Biochemist: The target is a carrier domain-containing protein from Actinomycetes.

Target sequence: MTTNDVLRALTPLISAHARHLPATASSALTADTRLEQDLRMDSMAIVHVLEDIEDTFGFAIPDERLAGVYTVGDLVDIVRSTSEAPERVA

Starting nanobody binder, numbered sequentially along the chain: QVQLVESGGGLVRTGGSLRLSCAASGSIISNKPRKWYRQAPGLQREWIATILIDGLTLYASSVEGRFTGSRENEETVYLYLNNLEPEDTAVYYCEVWVARLRLSYWGQGTQVTVSS

Co-folded model of the target and the binder:
């Protein structure tokens, strides 16, 4: 799967919780877009996006991935790495 | 009540095609993303595709371009396996993660065997 495929799937989830969103459309979000600084998302908004990601992509996000979530690109990386990880013991 | 059932596996020659089905019964799993995995003998289970609720499908690099996922409705998805090779021989499983319950539901699997 490509970064652009993931970004398209993420855009409506992120948009639903952003306090500031560019008026011009979903193509305004890029991997470099900062969740707090550019989209004015607080910690609760970010948690809600992570929960929506789990529901949308059908996986549990490992706890060690939660600490490094600052940009849209970090969310893309979570989706790609969690989807492609081999099933571990469980 | 809550059940995932795969079907459509079989024996096929190299270069052949199969269509796998995954049927979900029970509302707790039917309107959820549907994931496909496979497990070859002696190997770990490998994620191969995720079919989102809106029909967008994400693929592992090992199958991209050869496999196609589609959603017929909330209960039923398909995985079209094309240009099959012997290394595609595996049991194919579907799975649903239910975030509210923190629980995965798995089917029993369907065997795909690709002969030379």
């Amino acid at each position: 799967m490509t970064t652009n495929d993931v970004l398209r799937a993420l855009t409506p989830l992120i948009s639903a919780h952003a306090r500031h969103l560019p008026a011009t459309a979903s193509s305004a979000l890029t991997a470099d877009t900062r969740l707090e600084q550019d989209l004015r998302m607080d910690s609760m908004a970010i948690v809600h996006v992570l929960e929506d990601i789990e529901d949308t992509f059908g996986f549990a996000i490992p706890d060690e991935r939660l600490a490094g979530v600052y940009t849209v690109g970090d969310l893309v990386d979570i989706v790609r790495s969690t989807s492609e990880a081999p099933e571990r013991v469980a | 009540q809550v059940q995932l059932v795969e079907s459509g596996g079989g024996l096929v020659r190299t270069g052949g095609s199969l269509r796998l089905s995954c049927a979900a019964s029970g509302s707790i799993i039917s309107n959820k993303p549907r994931k496909w995995y496979r497990q070859a003998p002696g190997l770990q289970r490998e994620w191969i595709a995720t079919i989102l609720i809106d029909g967008l499908t994400l693929y592992a690099s090992s199958v991209e371009g050869r496999f196609t996922g589609s959603r017929e409705n909330e209960e039923t998805v398909y995985l079209y396996l094309n240009n099959l090779e012997p290394e595609d021989t595996a049991v194919y499983y579907c799975e649903v993660w239910v975030a509210r319950l923190r629980l995965s539901y798995w089917g029993q699997g369907t065997q795909v065997t690709v002969s030379s």

Every structure and binding outcome here is computed, and none is measured.

The first candidate changes the binder's Leu58 to Tyr and Arg102 to Gly. Is that harmful or helpful?

Structural biologist: Harmful, the predictions suggest. Leu58, in CDR2, rests against the target's Met1 and Phe57, while Arg102, in CDR3, forms a salt bridge with the target's Glu54. Glycine cannot supply that charge, but the candidate has no reliable pose, and either mutation could be responsible.

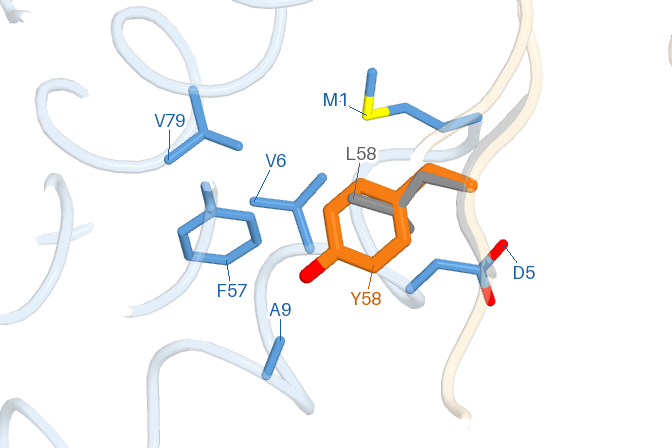
Leu58 to Tyr, overlaid on the earlier pose near target Met1 and Phe57, with the old side chain gray, the new one orange and target residues blue. The close-ups each come from a single predicted structure, whose polar contacts are dashed; only those that persist from model to model count as bonds in the text.

Biochemist: Are Thr50 to Ala, Trp97 to Tyr and Ala99 to Ser likely to strengthen binding?

Structural biologist: No, they are predicted to be about neutral, so the starting design remains the incumbent. In CDR3, Tyr97 covers the target's Gly58, Phe59 and Ala60 as tryptophan does, but loses a hydrogen bond to that phenylalanine's backbone. Ser99 gains one to the target's Asp55, and Ala50, in CDR2, gives up a faint contact with the target's Phe57. Gains and losses may cancel.

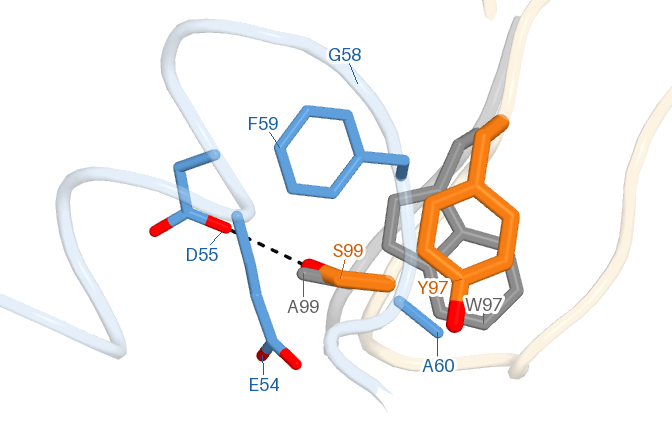
Trp97 to Tyr and Ala99 to Ser, with target Asp55, Gly58, Phe59 and Ala60.

Biochemist: Hypothetically, would Lys35 to Tyr make the binder worse or better?

Structural biologist: Worse, as modelled. Lys35, in CDR1, lies against the target's Gly58 and hydrogen-bonds to its backbone. Tyrosine yields no trustworthy pose, perhaps because a rigid ring cannot reach that backbone as a slender, flexible amine does.

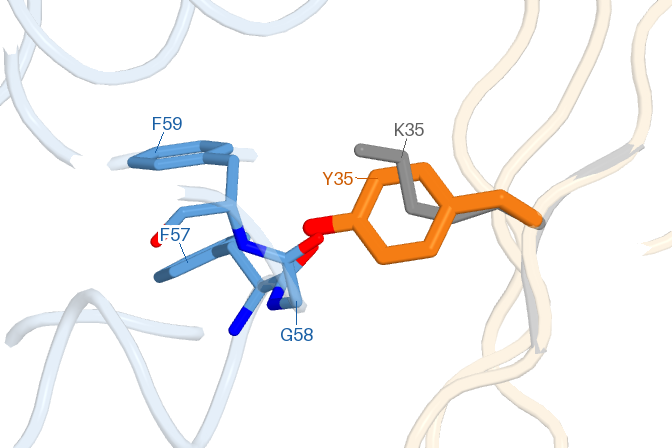
Lys35 to Tyr, overlaid on the earlier pose beside target Gly58.

Biochemist: Is binding lower or higher after Leu58 to Met and Arg102 to His?

Structural biologist: Lower, by prediction, and the pose is uncertain. Methionine preserves the greasy character facing the target's Met1 and Phe57, whereas histidine is shorter than arginine and mostly uncharged. Losing the bridge to the target's Glu54 is a plausible cause, though it isn't isolated.

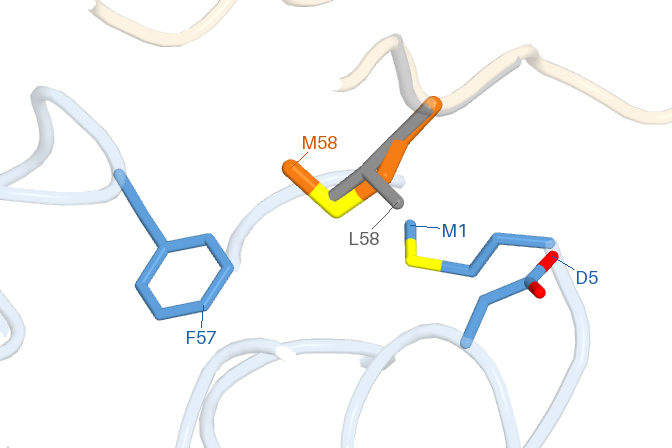
Leu58 to Met, overlaid on the earlier pose near target Met1, Asp5 and Phe57.

Biochemist: How would you rate Pro33 to Leu?

Structural biologist: Most likely harmful to computed binding. Pro33, in CDR1, nestles against the target's Thr56, Phe57 and Gly58. The leucine version finds no dependable placement, so I can only infer that it is too long for this spot.

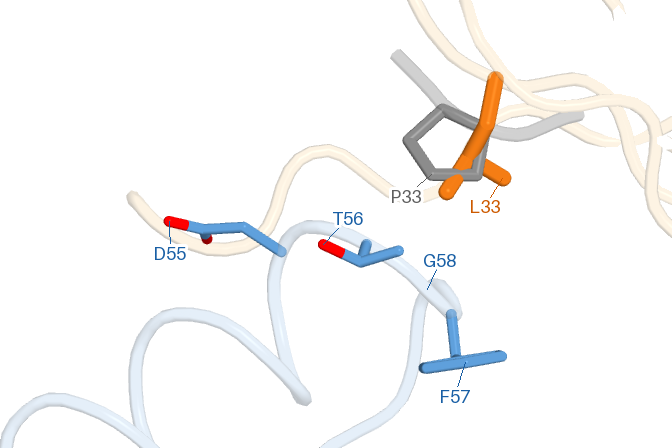
Pro33 to Leu, with target Thr56, Phe57 and Gly58.

Biochemist: How do Leu56 to Lys, Glu95 to Trp and Arg102 to Leu look together?

Structural biologist: Poor; predicted binding deteriorates. Leu56, in CDR2, only grazes the target's Ala9, and Glu95, in CDR3, its Gly58. The candidate alters charge at all three positions, adds bulk and removes the arginine that pairs with the target's Glu54. Without a settled pose, I can't separate those effects.

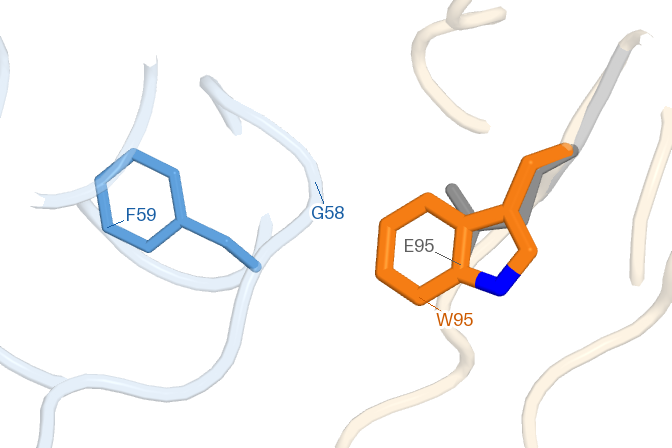
Glu95 to Trp, overlaid on the earlier pose near target Gly58 and Phe59.

Biochemist: Are Lys35 to Arg, Leu58 to Val and Arg102 to Gly harmful or helpful?

Structural biologist: Harmful, apparently, in the model, with no clear docking arrangement. Arginine keeps the positive charge beside the target's Gly58, but has a broader tip. Valine has less reach toward the target's Met1 and Phe57, and glycine forfeits the salt bridge. Any of these could matter.

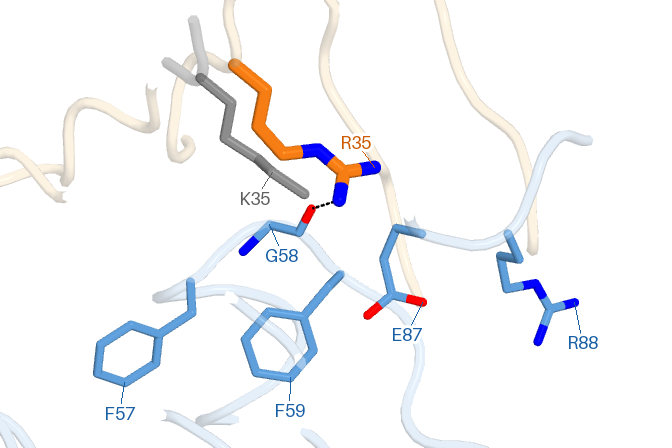
Lys35 to Arg, with target Phe57, Gly58 and Phe59.

Biochemist: Are Lys35 to Glu, Leu58 to Tyr and Trp97 to Gln likely to strengthen binding?

Structural biologist: No, they are expected to weaken it. Glutamate cannot donate lysine's hydrogen bond, and glutamine lacks the flat ring that covers the target's Gly58 through Ala60. Both changes face the same loop, but the pose is unresolved and Tyr58 may contribute too.

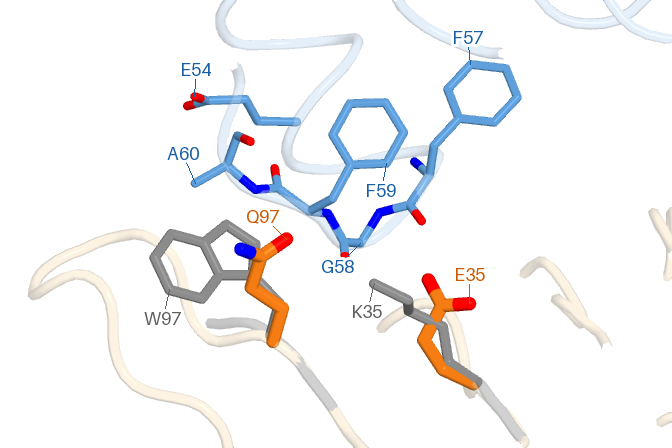
Trp97 to Gln and Lys35 to Glu, overlaid on the earlier pose near target Gly58, Phe59 and Ala60.

Biochemist: Would Thr50 to Trp make it worse or better?

Structural biologist: Worse, computationally, with no convincing pose. Thr50 just brushes the target's Phe57. Since alanine is tolerated there in the earlier combination, I suspect there is little to gain from that contact and too little room for tryptophan.

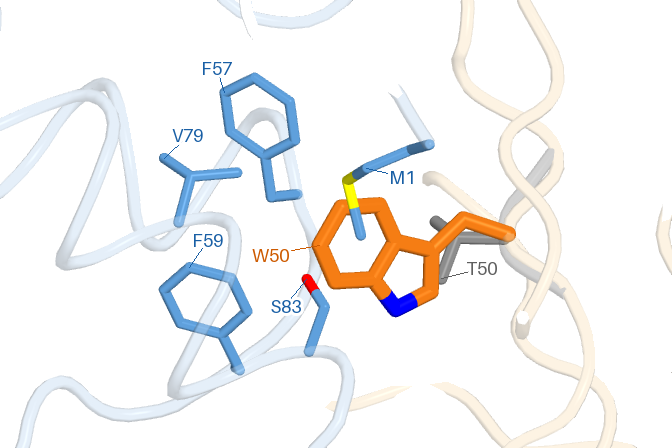
Thr50 to Trp, overlaid on the earlier pose near target Phe57 and Phe59.

Biochemist: Is binding lower or higher after Leu58 to Trp?

Structural biologist: Neither; it is predicted to be essentially the same, and the incumbent stays. Tryptophan could offer a hydrophobic surface to the target's Met1 and Phe57, as leucine does. Its pose is doubtful, however, so this is weak evidence that a large ring fits.

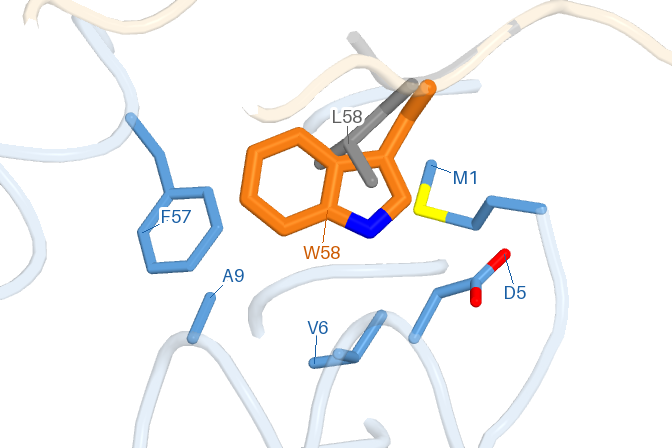
Leu58 to Trp, overlaid on the earlier pose near target Met1 and Phe57.

Biochemist: Rate Lys35 to Phe with Thr50 to Ile.

Structural biologist: Most likely harmful, going by the prediction. Phenylalanine has no side-chain donor for the backbone of the target's Gly58, and isoleucine adds bulk near its Phe57. No firm pose emerges. The result echoes tyrosine at binder position 35, though either mutation could contribute.

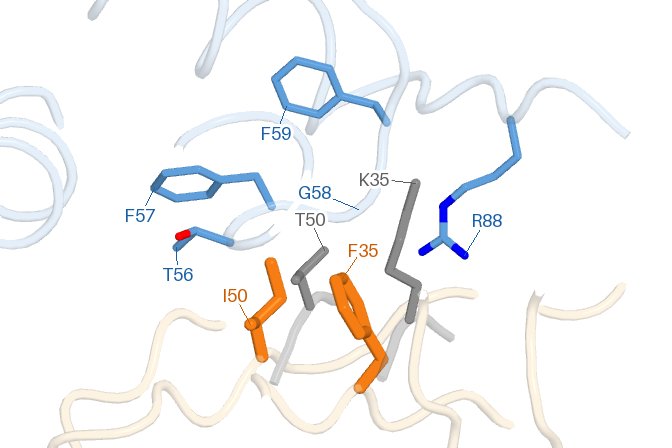
Lys35 to Phe and Thr50 to Ile, with target Phe57, Gly58 and Phe59.

Biochemist: How does Leu52 to Ile look?

Structural biologist: Unremarkable, with predicted binding about unchanged, so it isn't adopted. Leu52, in CDR2, leans on the target's Thr56 and Phe57. Isoleucine's similar size and greasiness may suffice, although its placement is too uncertain to confirm those contacts.

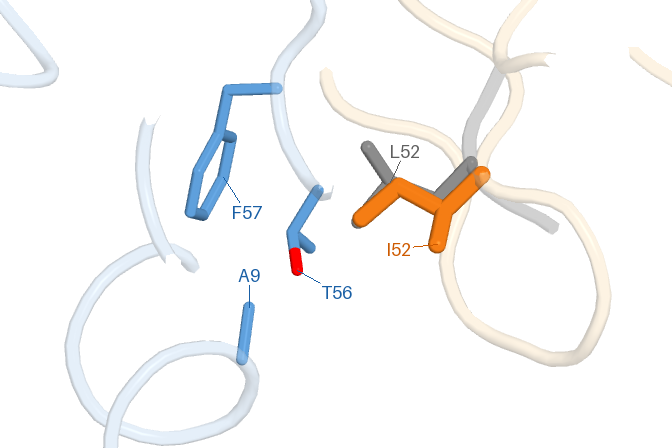
Leu52 to Ile, with target Ala9, Thr56 and Phe57.

Biochemist: Are Lys35 to Gly, Leu52 to Phe and Leu58 to Phe harmful or helpful?

Structural biologist: Harmful, it appears from the modelling. Glycine removes the side chain that bonds to the target's Gly58, while two rings replace the leucines touching its Phe57. A lost hydrogen bond or crowding could explain it, but there is no reliable pose to judge from.

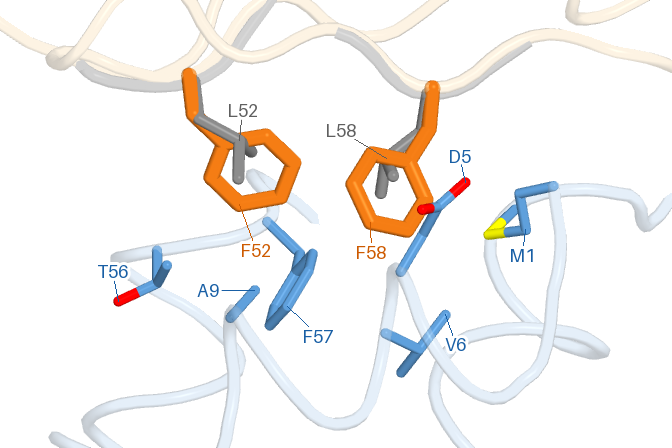
Leu58 to Phe and Leu52 to Phe, overlaid on the earlier pose near target Met1, Thr56 and Phe57.

Biochemist: Are Ile53 to Val and Trp97 to Phe likely to strengthen binding?

Structural biologist: Yes, the predicted gain is large, and this becomes the incumbent. Phe97 still covers the target's Gly58, Phe59 and Ala60, without tryptophan's backbone hydrogen bond. Binder position 53, in CDR2, makes no consistent target contact before or after. A compact ring may sit more comfortably, or valine may help indirectly, but the contacts don't explain so large a gain.

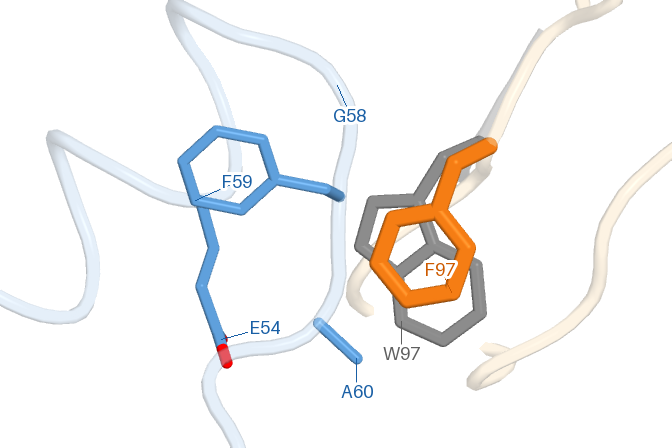
Trp97 to Phe, with target Glu54, Gly58, Phe59 and Ala60.

Biochemist: On that new background, would Leu56 to Phe make it worse or better?

Structural biologist: Better, as predicted, and it takes over as the incumbent. Here Leu56 touches the target's Ala9, whereas Phe56 lies against Asp5 and Arg8 on the same target helix. This single mutation earns the credit, possibly because a flat ring packs well along those side chains, and aromatic faces often suit arginine.

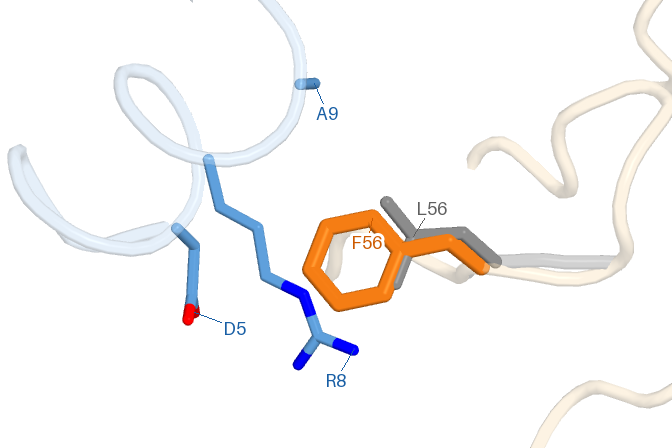
Leu56 to Phe, with target Asp5, Arg8 and Ala9.

Biochemist: Is binding lower or higher after Tyr59 to Met and Phe97 to Leu?

Structural biologist: Lower, in the prediction. Met59, in CDR2, keeps the backbone-to-backbone hydrogen bond with the target's Met1. Leu97 touches the target's Gly58 and Phe59 but no longer Ala60, which the binder's Arg102 now contacts. The framework's Tyr37 also loses contact with the target's Glu87. Leucine may cover the loop less well than a ring, though neither mutation is isolated.

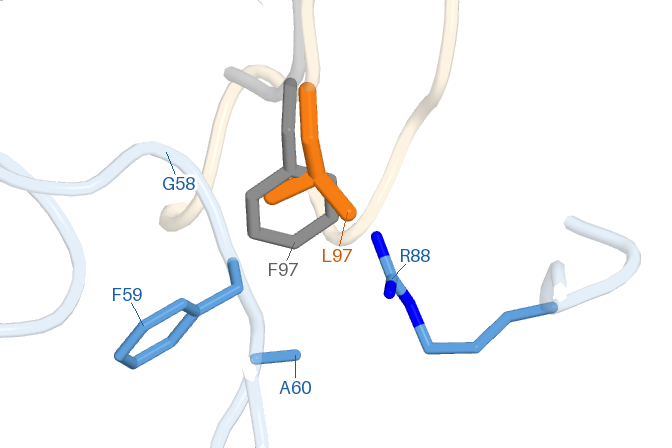
Phe97 to Leu, with target Gly58, Phe59 and Ala60.

Biochemist: How would you rate Pro33 to Thr, Leu58 to Met and Ala99 to His?

Structural biologist: Most likely beneficial to predicted binding, and all three enter the incumbent. Thr33 gives up some of proline's packing but still touches the target's Phe57 and hydrogen-bonds to the backbone of its Thr56. His99 extends alanine's contact with the target's Glu54, hydrogen-bonding to it and reaching Asp55. Met58 retains leucine's contacts with the target's Met1, Asp5 and Phe57, while the binder's Leu52 loses touch with that phenylalanine. The new hydrogen bonds may drive the gain, but no mutation can be credited alone.

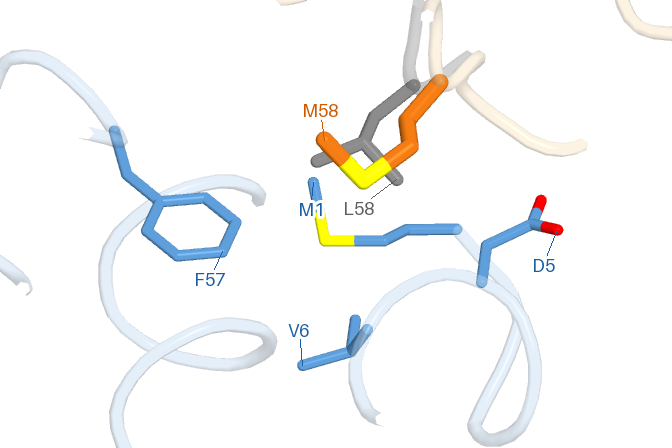
Leu58 to Met, with target Met1, Asp5, Val6 and Phe57.

Biochemist: How do Lys35 to Gly and Arg102 to Leu look?

Structural biologist: Very poor; computed binding falls sharply, and no credible pose remains. Together they remove the side chains that bond to the target's Gly58 backbone and pair with its Glu54. Presumably the rest of the interface cannot make up for both.

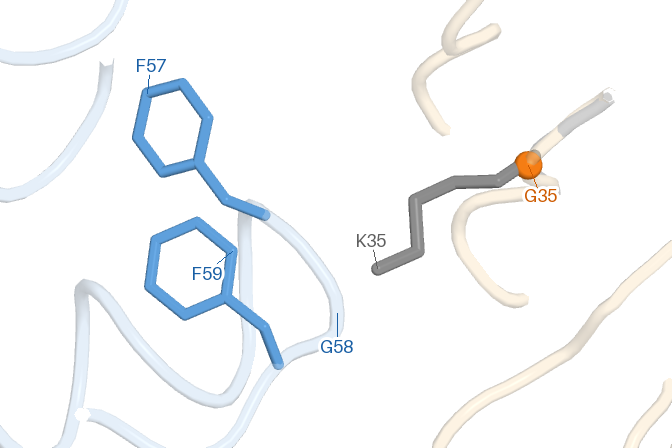
Lys35 to Gly, overlaid on the earlier pose near target Phe57, Gly58 and Phe59.

Biochemist: Are Tyr59 to Asp and Phe97 to Arg harmful or helpful?

Structural biologist: Very harmful, by prediction, with no dependable pose. Arginine puts a charge where a ring covers the target's uncharged Gly58 through Ala60. Aspartate could in principle keep the backbone bond to the target's Met1, but brings negative charge toward a region that includes its Asp5. Either might be costly.

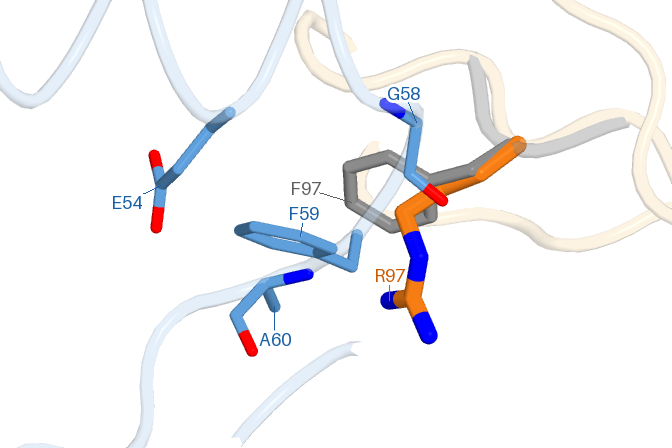
Phe97 to Arg, overlaid on the earlier pose near target Gly58, Phe59 and Ala60.

Biochemist: Which design is best overall?

Structural biologist: The incumbent carrying Pro33 to Thr, Ile53 to Val, Leu56 to Phe, Leu58 to Met, Trp97 to Phe and Ala99 to His. It is predicted to bind far better than the start, with a confidently modelled interface.

Final sequence: QVQLVESGGGLVRTGGSLRLSCAASGSIISNKTRKWYRQAPGLQREWIATILVDGFTMYASSVEGRFTGSRENEETVYLYLNNLEPEDTAVYYCEVFVHRLRLSYWGQGTQVTVSS

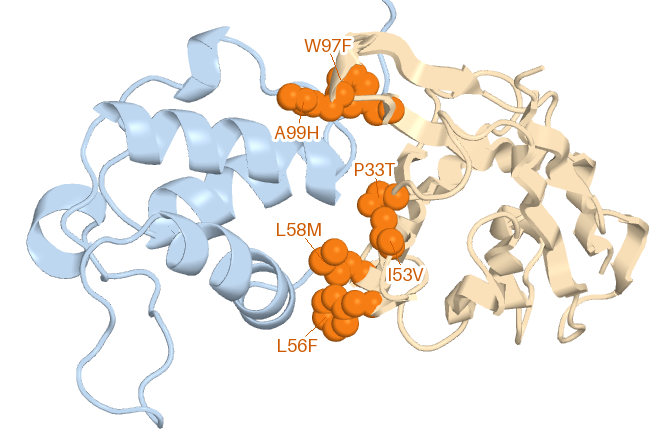
The whole final complex, with the target pale blue, the binder pale orange and side chains that differ from the start as orange spheres.

Biochemist: What does this target want from a binder?

Structural biologist: The predictions favor close coverage of the target's Glu54 through Ala60. On the binder, that means an aromatic ring at 97, phenylalanine in the best design, and hydrogen-bond donors for the target backbone at Lys35 and Thr33. Arg102 and His99 complement the target's acidic Glu54. Hydrophobic side chains suit binder positions 52 and 58, and Phe56 suits the target's Asp5 and Arg8.

The modelled interface also uses the binder's Tyr59 backbone at the target's Met1. The framework's Gln44, Arg45, Trp47 and Trp106 meet the target's chain ends, though none is varied here.

The predictions discourage replacing the binder's Lys35 or Arg102, putting leucine at 33 or tryptophan at 50, and losing the ring at 97. The evidence for 97 and 102 comes only from combined mutations, so those preferences are less certain.